# Designing a minibinder for RNA 3'-terminal-phosphate cyclase

The target is RNA 3'-terminal-phosphate cyclase (ATP) from Pseudomonas, possibly a single domain of it.

Target sequence: MGQDLILIDGTEGGGQVLRTALSLSMITGQAFRMTGIRGKRSRPGLLRQHLTAVRAAAEICGAKVLGAELNSTAIGFRPGAVKAGEYSFAIGTAGSTILVRRFRPIA

Starting binder: MTDEELLDLLFRLFGGLTVFLIGFSLDTDDEEVKEILKKFAKIVGKVVEKGTPKEQVKVYKENKETMKEGLKILKKQDPELYKIFKAKFDELLN

Computed backbone of the complex, before any changes:
């Protein structure tokens, strides 16, 4: 929905904060920007599993994403507006992604 | 509420739950969650086979027990997020 952008400081949290933000964004339609991602960890920013989760979420809902790169400390995520025909396509793509992920362990 | 609007809300509910389960599965390598995700993938396949929003909504309604399996995981792992998802689930599917 056309809500204001929510700003999230990811400095204190781990990957769970990002996971929660992505899920909440999808169900509400609310865009967010997260900065300082994993800022207190010895290796800050997006690890491969976090990047995979962001990309999966984006594919599922047709999101506009900024900054989704390995080691990035900031991202923007705006869930897409979904129409009936596009819903079927987006869901089909997500299904294929889920099947691929389930058969390949993530390091 | 039109079938298209209901489909959008169900898609957001199901999609948000799927993203949570994917992220949690990637972090924990939990076999129960992987099995739930296999069931979610089958639901997506059934939805994409349908040609109308009404038929697609019906697929979600027919598979609400599988969604409850995902909600059970969410309840244990993120109770605050669970409250939001549970409220929407009850609104749309009960």
């Amino acid at each position: 929905m056309g809500q204001d952008l929510i700003l999230i400081d990811g400095t204190e949290g781990g990957g769970q904060v990002l996971r929660t933000a992505l899920s909440l964004s999808m169900i509400t339609g609310q865009a967010f920007r997260m900065t300082g991602i994993r800022g207190k960890r010895s290796r800050p920013g997006l690890l491969r599993q976090h990047l995979t989760a962001v990309r999966a979420a984006a594919e599922i809902c047709g999101a506009k994403v900024l900054g989704a790169e390995l080691n990035s400390t900031a991202i923007g995520f705006r869930p897409g507006a979904v129409k009936a025909g596009e819903y079927s396509f987006a869901i089909g793509t997500a299904g294929s992604t889920i099947l691929v992920r389930r058969f390949r362990p993530i390091a | 509420m039109t079938d298209e609007e209901l489909l959008d809300l169900l898609f957001r509910l199901f999609g948000g739950l799927t993203v949570f389960l994917i992220g949690f599965s990637l972090d924990t390598d939990d076999e129960e969650v992987k099995e739930i995700l296999k069931k979610f993938a089958k639901i997506v396949g059934k939805v994409v086979e349908k040609g109308t929003p009404k038929e697609q909504v019906k697929v979600y309604k027919e598979n609400k027990e599988t969604m409850k399996e995902g909600l059970k995981i969410l309840k244990k792992q993120d109770p605050e997020l669970y409250k939001i998802f549970k409220a929407k689930f009850d609104e749309l599917l009960n």

All structures and mutation outcomes described here come from computation, and none has been measured.

## Binder helix 2

Q: Binder L37 only brushes target I98. What does L37E do?

A: Predicted binding is essentially unchanged, so the starting binder remains the working design. The pose shifts, but glutamate also just brushes I98, suggesting that this position contributes little.

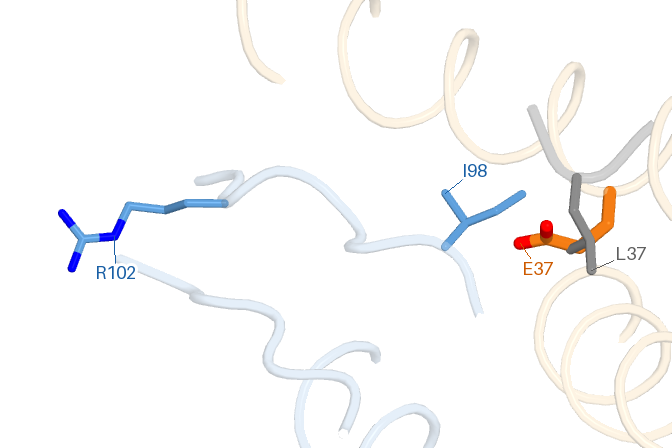
L37E near target I98 and R102, with the old side chain gray, the new one orange and target residues blue. These views use one predicted model apiece and draw its polar contacts as dashes; the description keeps to bonds found in a majority of the models.

Q: Binder K34 has no steady target contact. How does K34V fare?

A: The calculation has no clear preference, and the mutation is dropped. In a shifted pose, binder V34 and K38 lie against target F103, and binder D29 forms a salt bridge with target R102. Extra contacts need not bring a benefit.

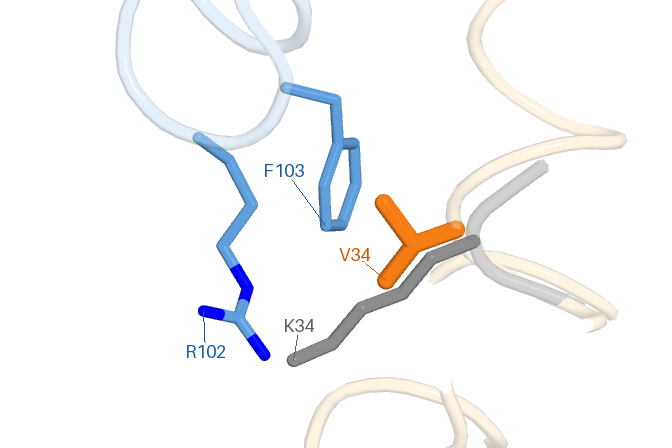
K34V beside target R102 and F103.

## Binder helix 1 and its neighboring helices

Q: Binder F20 hydrogen-bonds through its backbone to target S23. What follows from F20Y?

A: This design is predicted to bind better and becomes the working design. Tyrosine keeps the bond and rests against target R19 and S23, while a shift brings binder L26 onto target A53. The added packing may explain the gain in this pose.

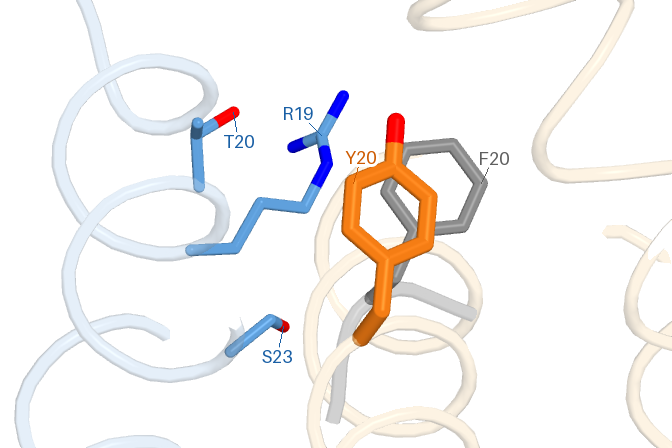
F20Y with target R19, T20 and S23.

Q: Neither F14 nor K42 of the binder steadily touches the target. What happens with F14H and K42E together?

A: The pair is favored by the calculation and carried forward. Neither new residue makes a steady contact, so the contacts leave this gain unexplained.

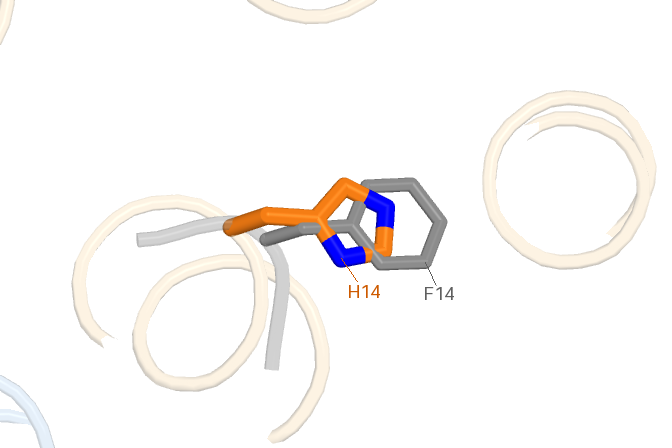
F14H, with no target residue close enough to draw.

Q: Binder E42 lacks a steady contact, I84 grazes target L24, and binder K88 rests on target I27. What do E42Y, I84Q and K88S do?

A: The design is predicted to bind far worse and is discarded. Y42 makes no steady contact, Q84 skims target L24, I27 and T28, and S88 scarcely reaches I27 as the pose shifts. Polar side chains may suit this largely hydrophobic patch poorly, but no single mutation can be blamed.

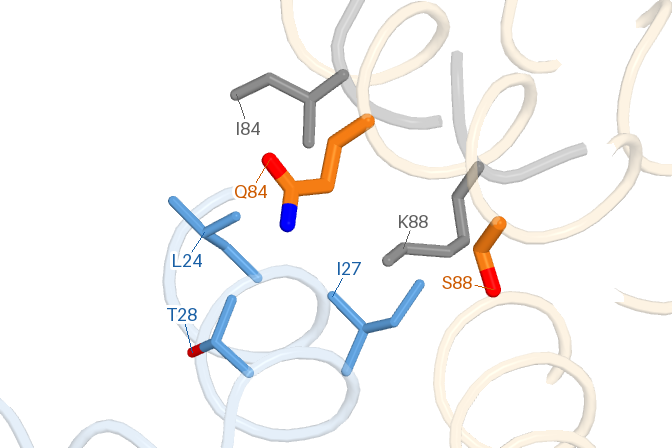
I84Q and K88S near target L24, I27 and T28.

Q: Binder F11 contacts target I60 and V82, binder D27 salt-bridges to target R19, and binder A41 touches target L99. How do F11N, D27E and A41N fare?

A: Together they are computed to be favorable, and all enter the working design. In the shifted pose, N11 retains V82, E27 keeps the salt bridge, and N41 hydrogen-bonds to the L99 backbone. That bond or glutamate's longer reach may help, though their effects cannot be separated.

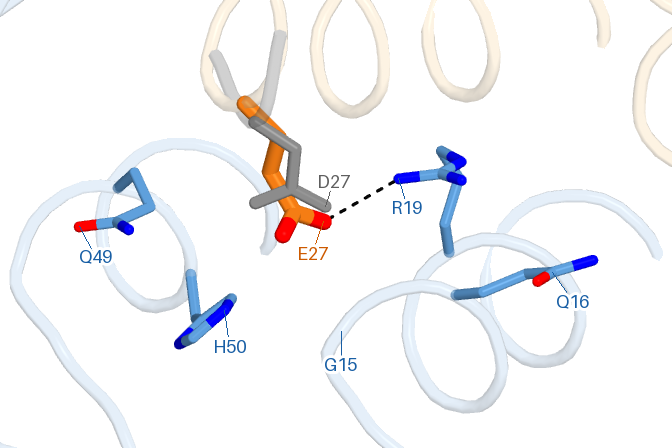
D27E among target G15, Q16, R19, Q49 and H50.

Q: Binder K88 still lies against target I27. What does K88L do?

A: The calculation favors it, and it is kept. Leucine itself has no steady contact, but the binder moves: its L7 and D8 meet target I106, and its R12 hydrogen-bonds to the target I27 backbone. Some contacts with target S23 and L24 disappear. The benefit is probably indirect, arising from the new pose.

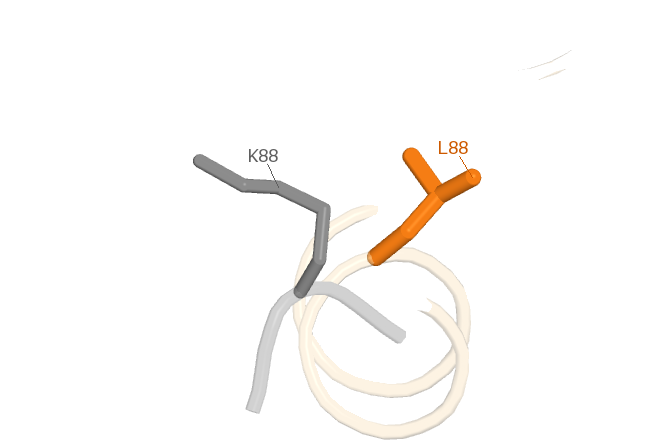
K88L, with the old binder laid onto the new pose and no target residue close enough to draw.

## The contact face of binder helix 1

Q: Binder L7 touches target I106, binder T18 hydrogen-bonds to target R101, and binder V19 nestles among target L22, M26 and A57. What comes of L7E, T18Y and V19W?

A: The combination is strongly disfavored by the calculation and set aside. No reliable pose emerges, so new contacts cannot be assigned. The two large aromatic side chains may crowd the interface, and glutamate may be a poor partner for I106.

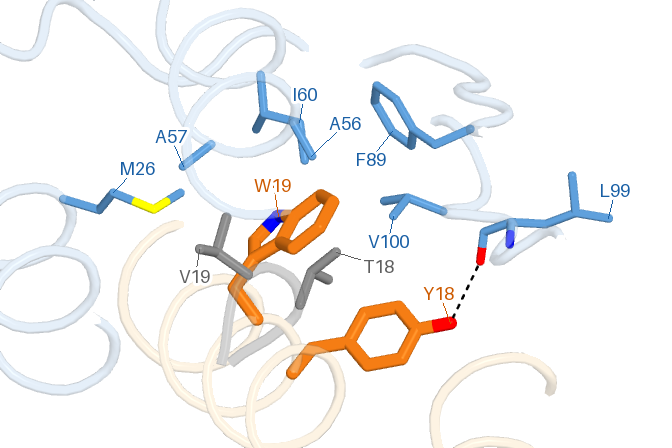
V19W and T18Y with target residues including M26, A57, I60 and L99.

Q: Binder R12 hydrogen-bonds to the target I27 backbone, binder T18 bonds to target R101, and binder F24 leans on target R19. What about R12K, T18S and F24M?

A: Predicted binding is worse, so the working design stands. M24 preserves the R19 contact, but K12 only skims target M26, I27 and V82, and S18 has no steady partner. The lost hydrogen bonds may explain why such conservative mutations carry a cost.

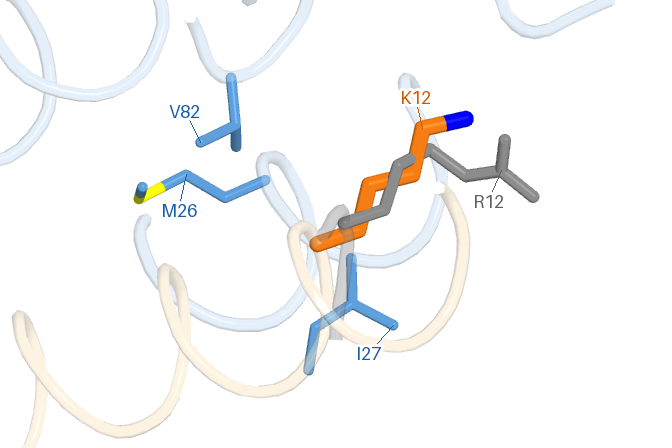
R12K near target M26, I27 and V82.

Q: Binder G23 lightly touches target R19 and A53. How does G23M fare?

A: It is computed to be highly unfavorable and is dropped. Methionine presses against target G15, L18, R19, H50 and A53, while the binder loses contacts with target T20, I91 and I106. The added bulk probably keeps the helix from seating closely.

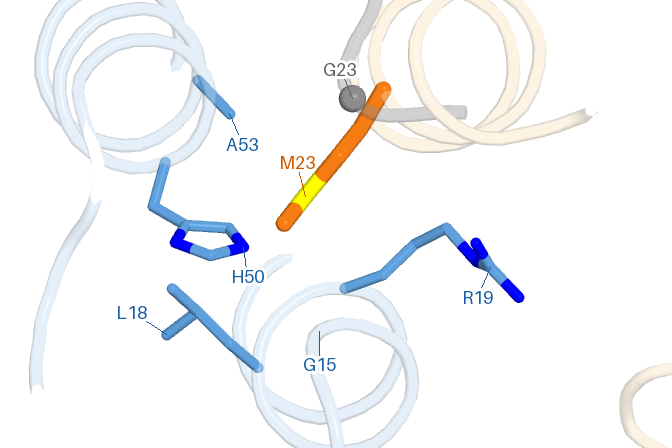
G23M among target G15, L18, R19, H50 and A53.

Q: Binder G16 makes a backbone hydrogen bond to target S23, and binder V19 contacts target L22, M26 and A57. What do G16M and V19W do?

A: This design is predicted to bind much worse and is not kept. M16 touches target S23 and M26 but loses the bond. W19 spreads across the valine's site and beyond, bonding to the target A53 backbone, while binder D8, Y20 and F24 lose contacts. Crowding by either or both seems likely.

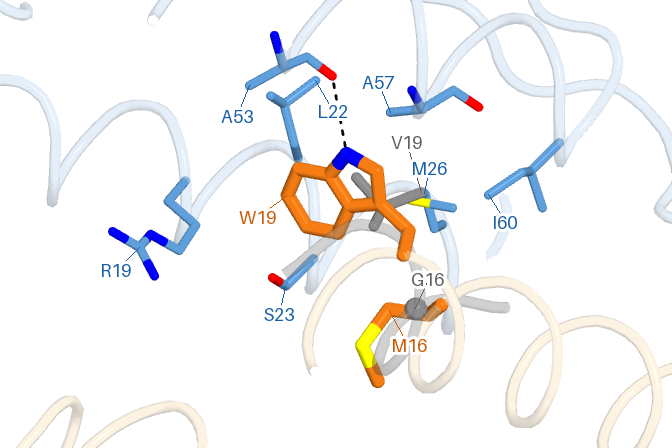
V19W and G16M with target residues including L22, S23, M26 and A53.

## Binder helices 4 and 1

Q: Binder L81 sits against target T20, S23 and L24. What is the effect of L81E?

A: It is computed to be roughly neutral, and leucine stays. Glutamate hydrogen-bonds to S23, and binder I84 picks up L24, perhaps offsetting the lost packing.

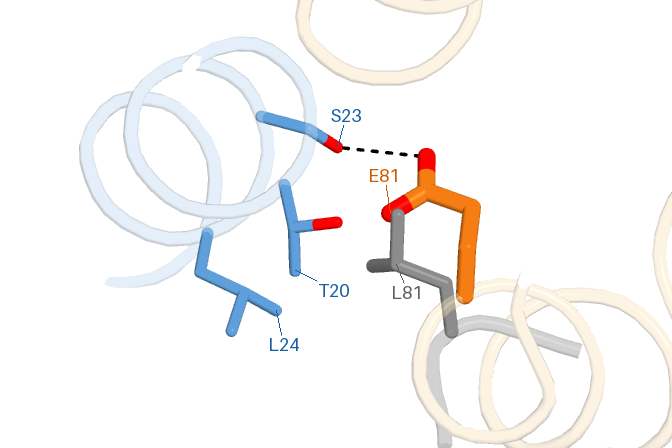
L81E beside target T20, S23 and L24.

Q: Binder Y20 now rests on target R19 and T20. What happens on reverting it with Y20F?

A: Predicted binding hardly changes, and tyrosine is retained. Phenylalanine only grazes target R19 and S23, while binder T18 trades packing against target R101 for I60 and L99. Tyrosine's earlier advantage apparently depends on the surrounding sequence and pose.

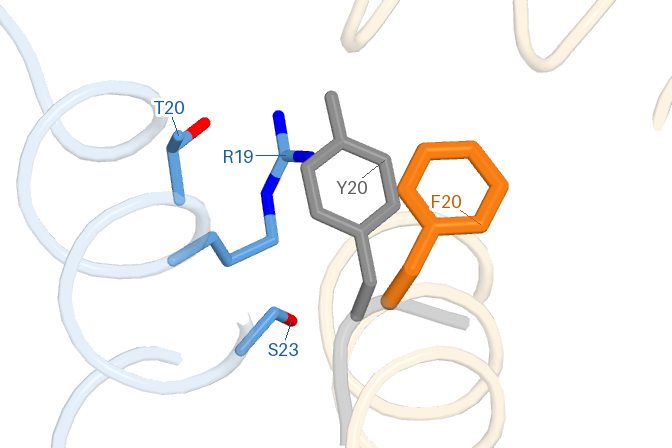
Y20F near target R19, T20 and S23.

Q: Binder L7 contacts target I106, and binder T18 both touches and hydrogen-bonds to target R101. How do L7I and T18Y fare?

A: The calculation disfavors the pair, and neither is kept. I7 has no steady contact, Y18 merely brushes target I60 and L99, and a shift separates binder V19 from target L22. Losing the R101 bond or the I106 packing could be responsible.

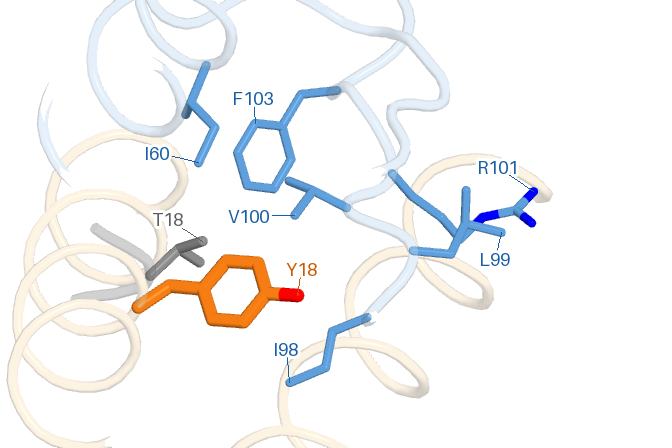
T18Y with target residues including I60, L99 and R101.

Q: Binder F85 lies against target I27. What does F85T do?

A: The design is predicted to bind about as well, so F85 remains. Threonine hardly reaches I27. The shifted binder loses contacts with target I106, but its R12 bonds to the backbone of target M26 instead of I27, and its I84 meets target L24, possibly compensating.

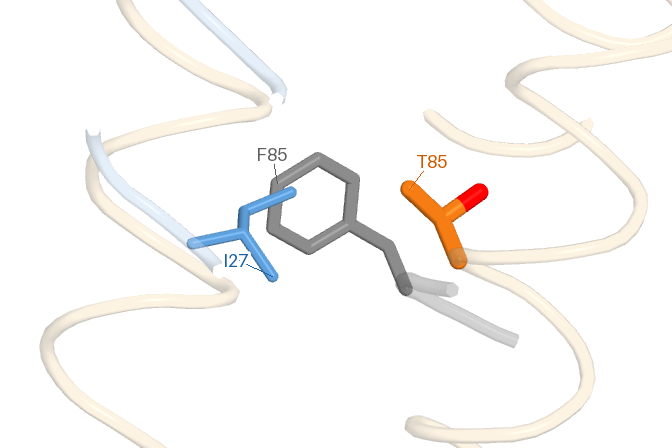
F85T near target I27, with the old binder laid onto the new pose.

## Toward the end of binder helix 1

Q: Binder N11 contacts target V82, binder L17 grazes target S23, and binder L26 sits among target Q49, T52 and I91. What follows from N11L, L17V and L26N?

A: They are computed to be very unfavorable and are discarded. L11 keeps V82, V17 has no steady contact, and N26 retains I91 while bonding to the backbones of target A90 and G92. The shifted binder loses hydrogen bonds from its R12 and T18. Asparagine's new bonds may not repay the cost of burying it, though this design cannot isolate that.

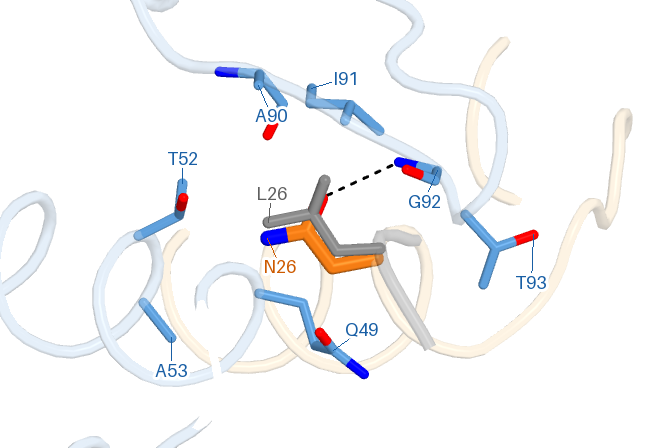
L26N with target residues including Q49, T52, A90, I91 and G92.

Q: Binder F24 touches target R19, binder E27 salt-bridges to R19 and engages target Q49 and H50, and binder F85 contacts target I27. What do F24L, E27G and F85L do?

A: The design is predicted to bind worse and is set aside. L24 keeps the R19 contact, L85 just brushes I27, and G27 offers only a backbone hydrogen bond to Q49. The missing salt bridge is a plausible cause, though the other mutations may contribute.

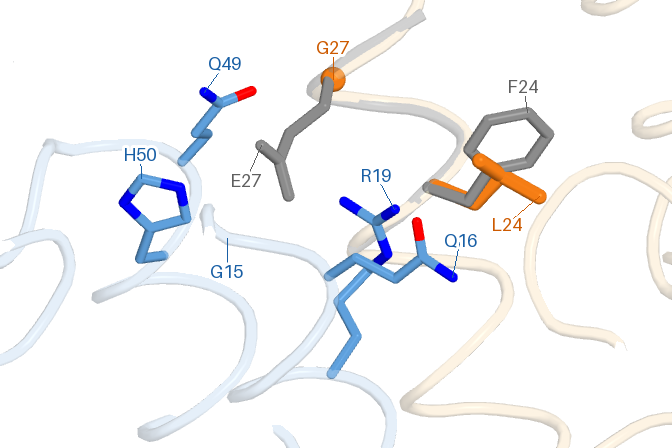
E27G and F24L near target G15, Q16, R19, Q49 and H50.

## The whole interface

The best design carries F11N, F14H, F20Y, D27E, A41N, K42E and K88L, and is predicted to bind far better than the start, with a confidently modelled interface.

Final binder: MTDEELLDLLNRLHGGLTVYLIGFSLETDDEEVKEILKKFNEIVGKVVEKGTPKEQVKVYKENKETMKEGLKILKKQDPELYKIFKALFDELLN

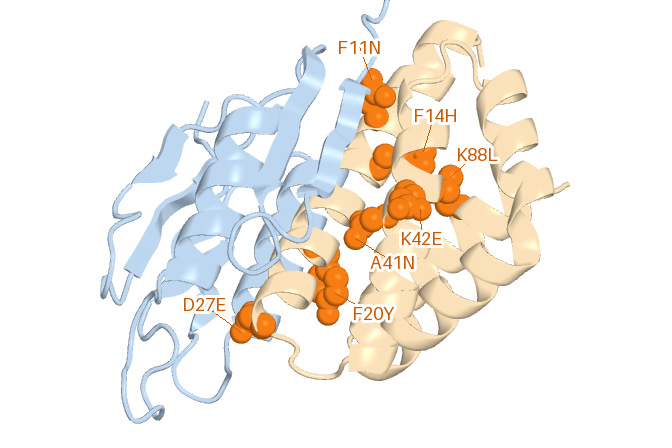
The final complex, with the target pale blue, the binder pale orange and side chains that differ from the start as orange spheres.

The predictions favor an interface carried mainly by binder helix 1. Glycines at 16 and 23 appear to allow close approach, while aliphatic V19, I22 and L26 cover target L22, M26, A57, F89 and I91. Around them, binder R12, T18 and acidic E27 make polar contacts with the target's I27 backbone, R101 and R19, respectively. Binder N41 adds bonds to R101 from helix 2.

Either tyrosine or phenylalanine serves at binder position 20 in the final design, and positions 81 and 85 each tolerate a polar replacement. The clearest thing to avoid is bulk at binder position 23. Combined mutations also argue, less directly, against large side chains at 16, 18 and 19, polar ones at 26 and 84, and removing the acid at 27.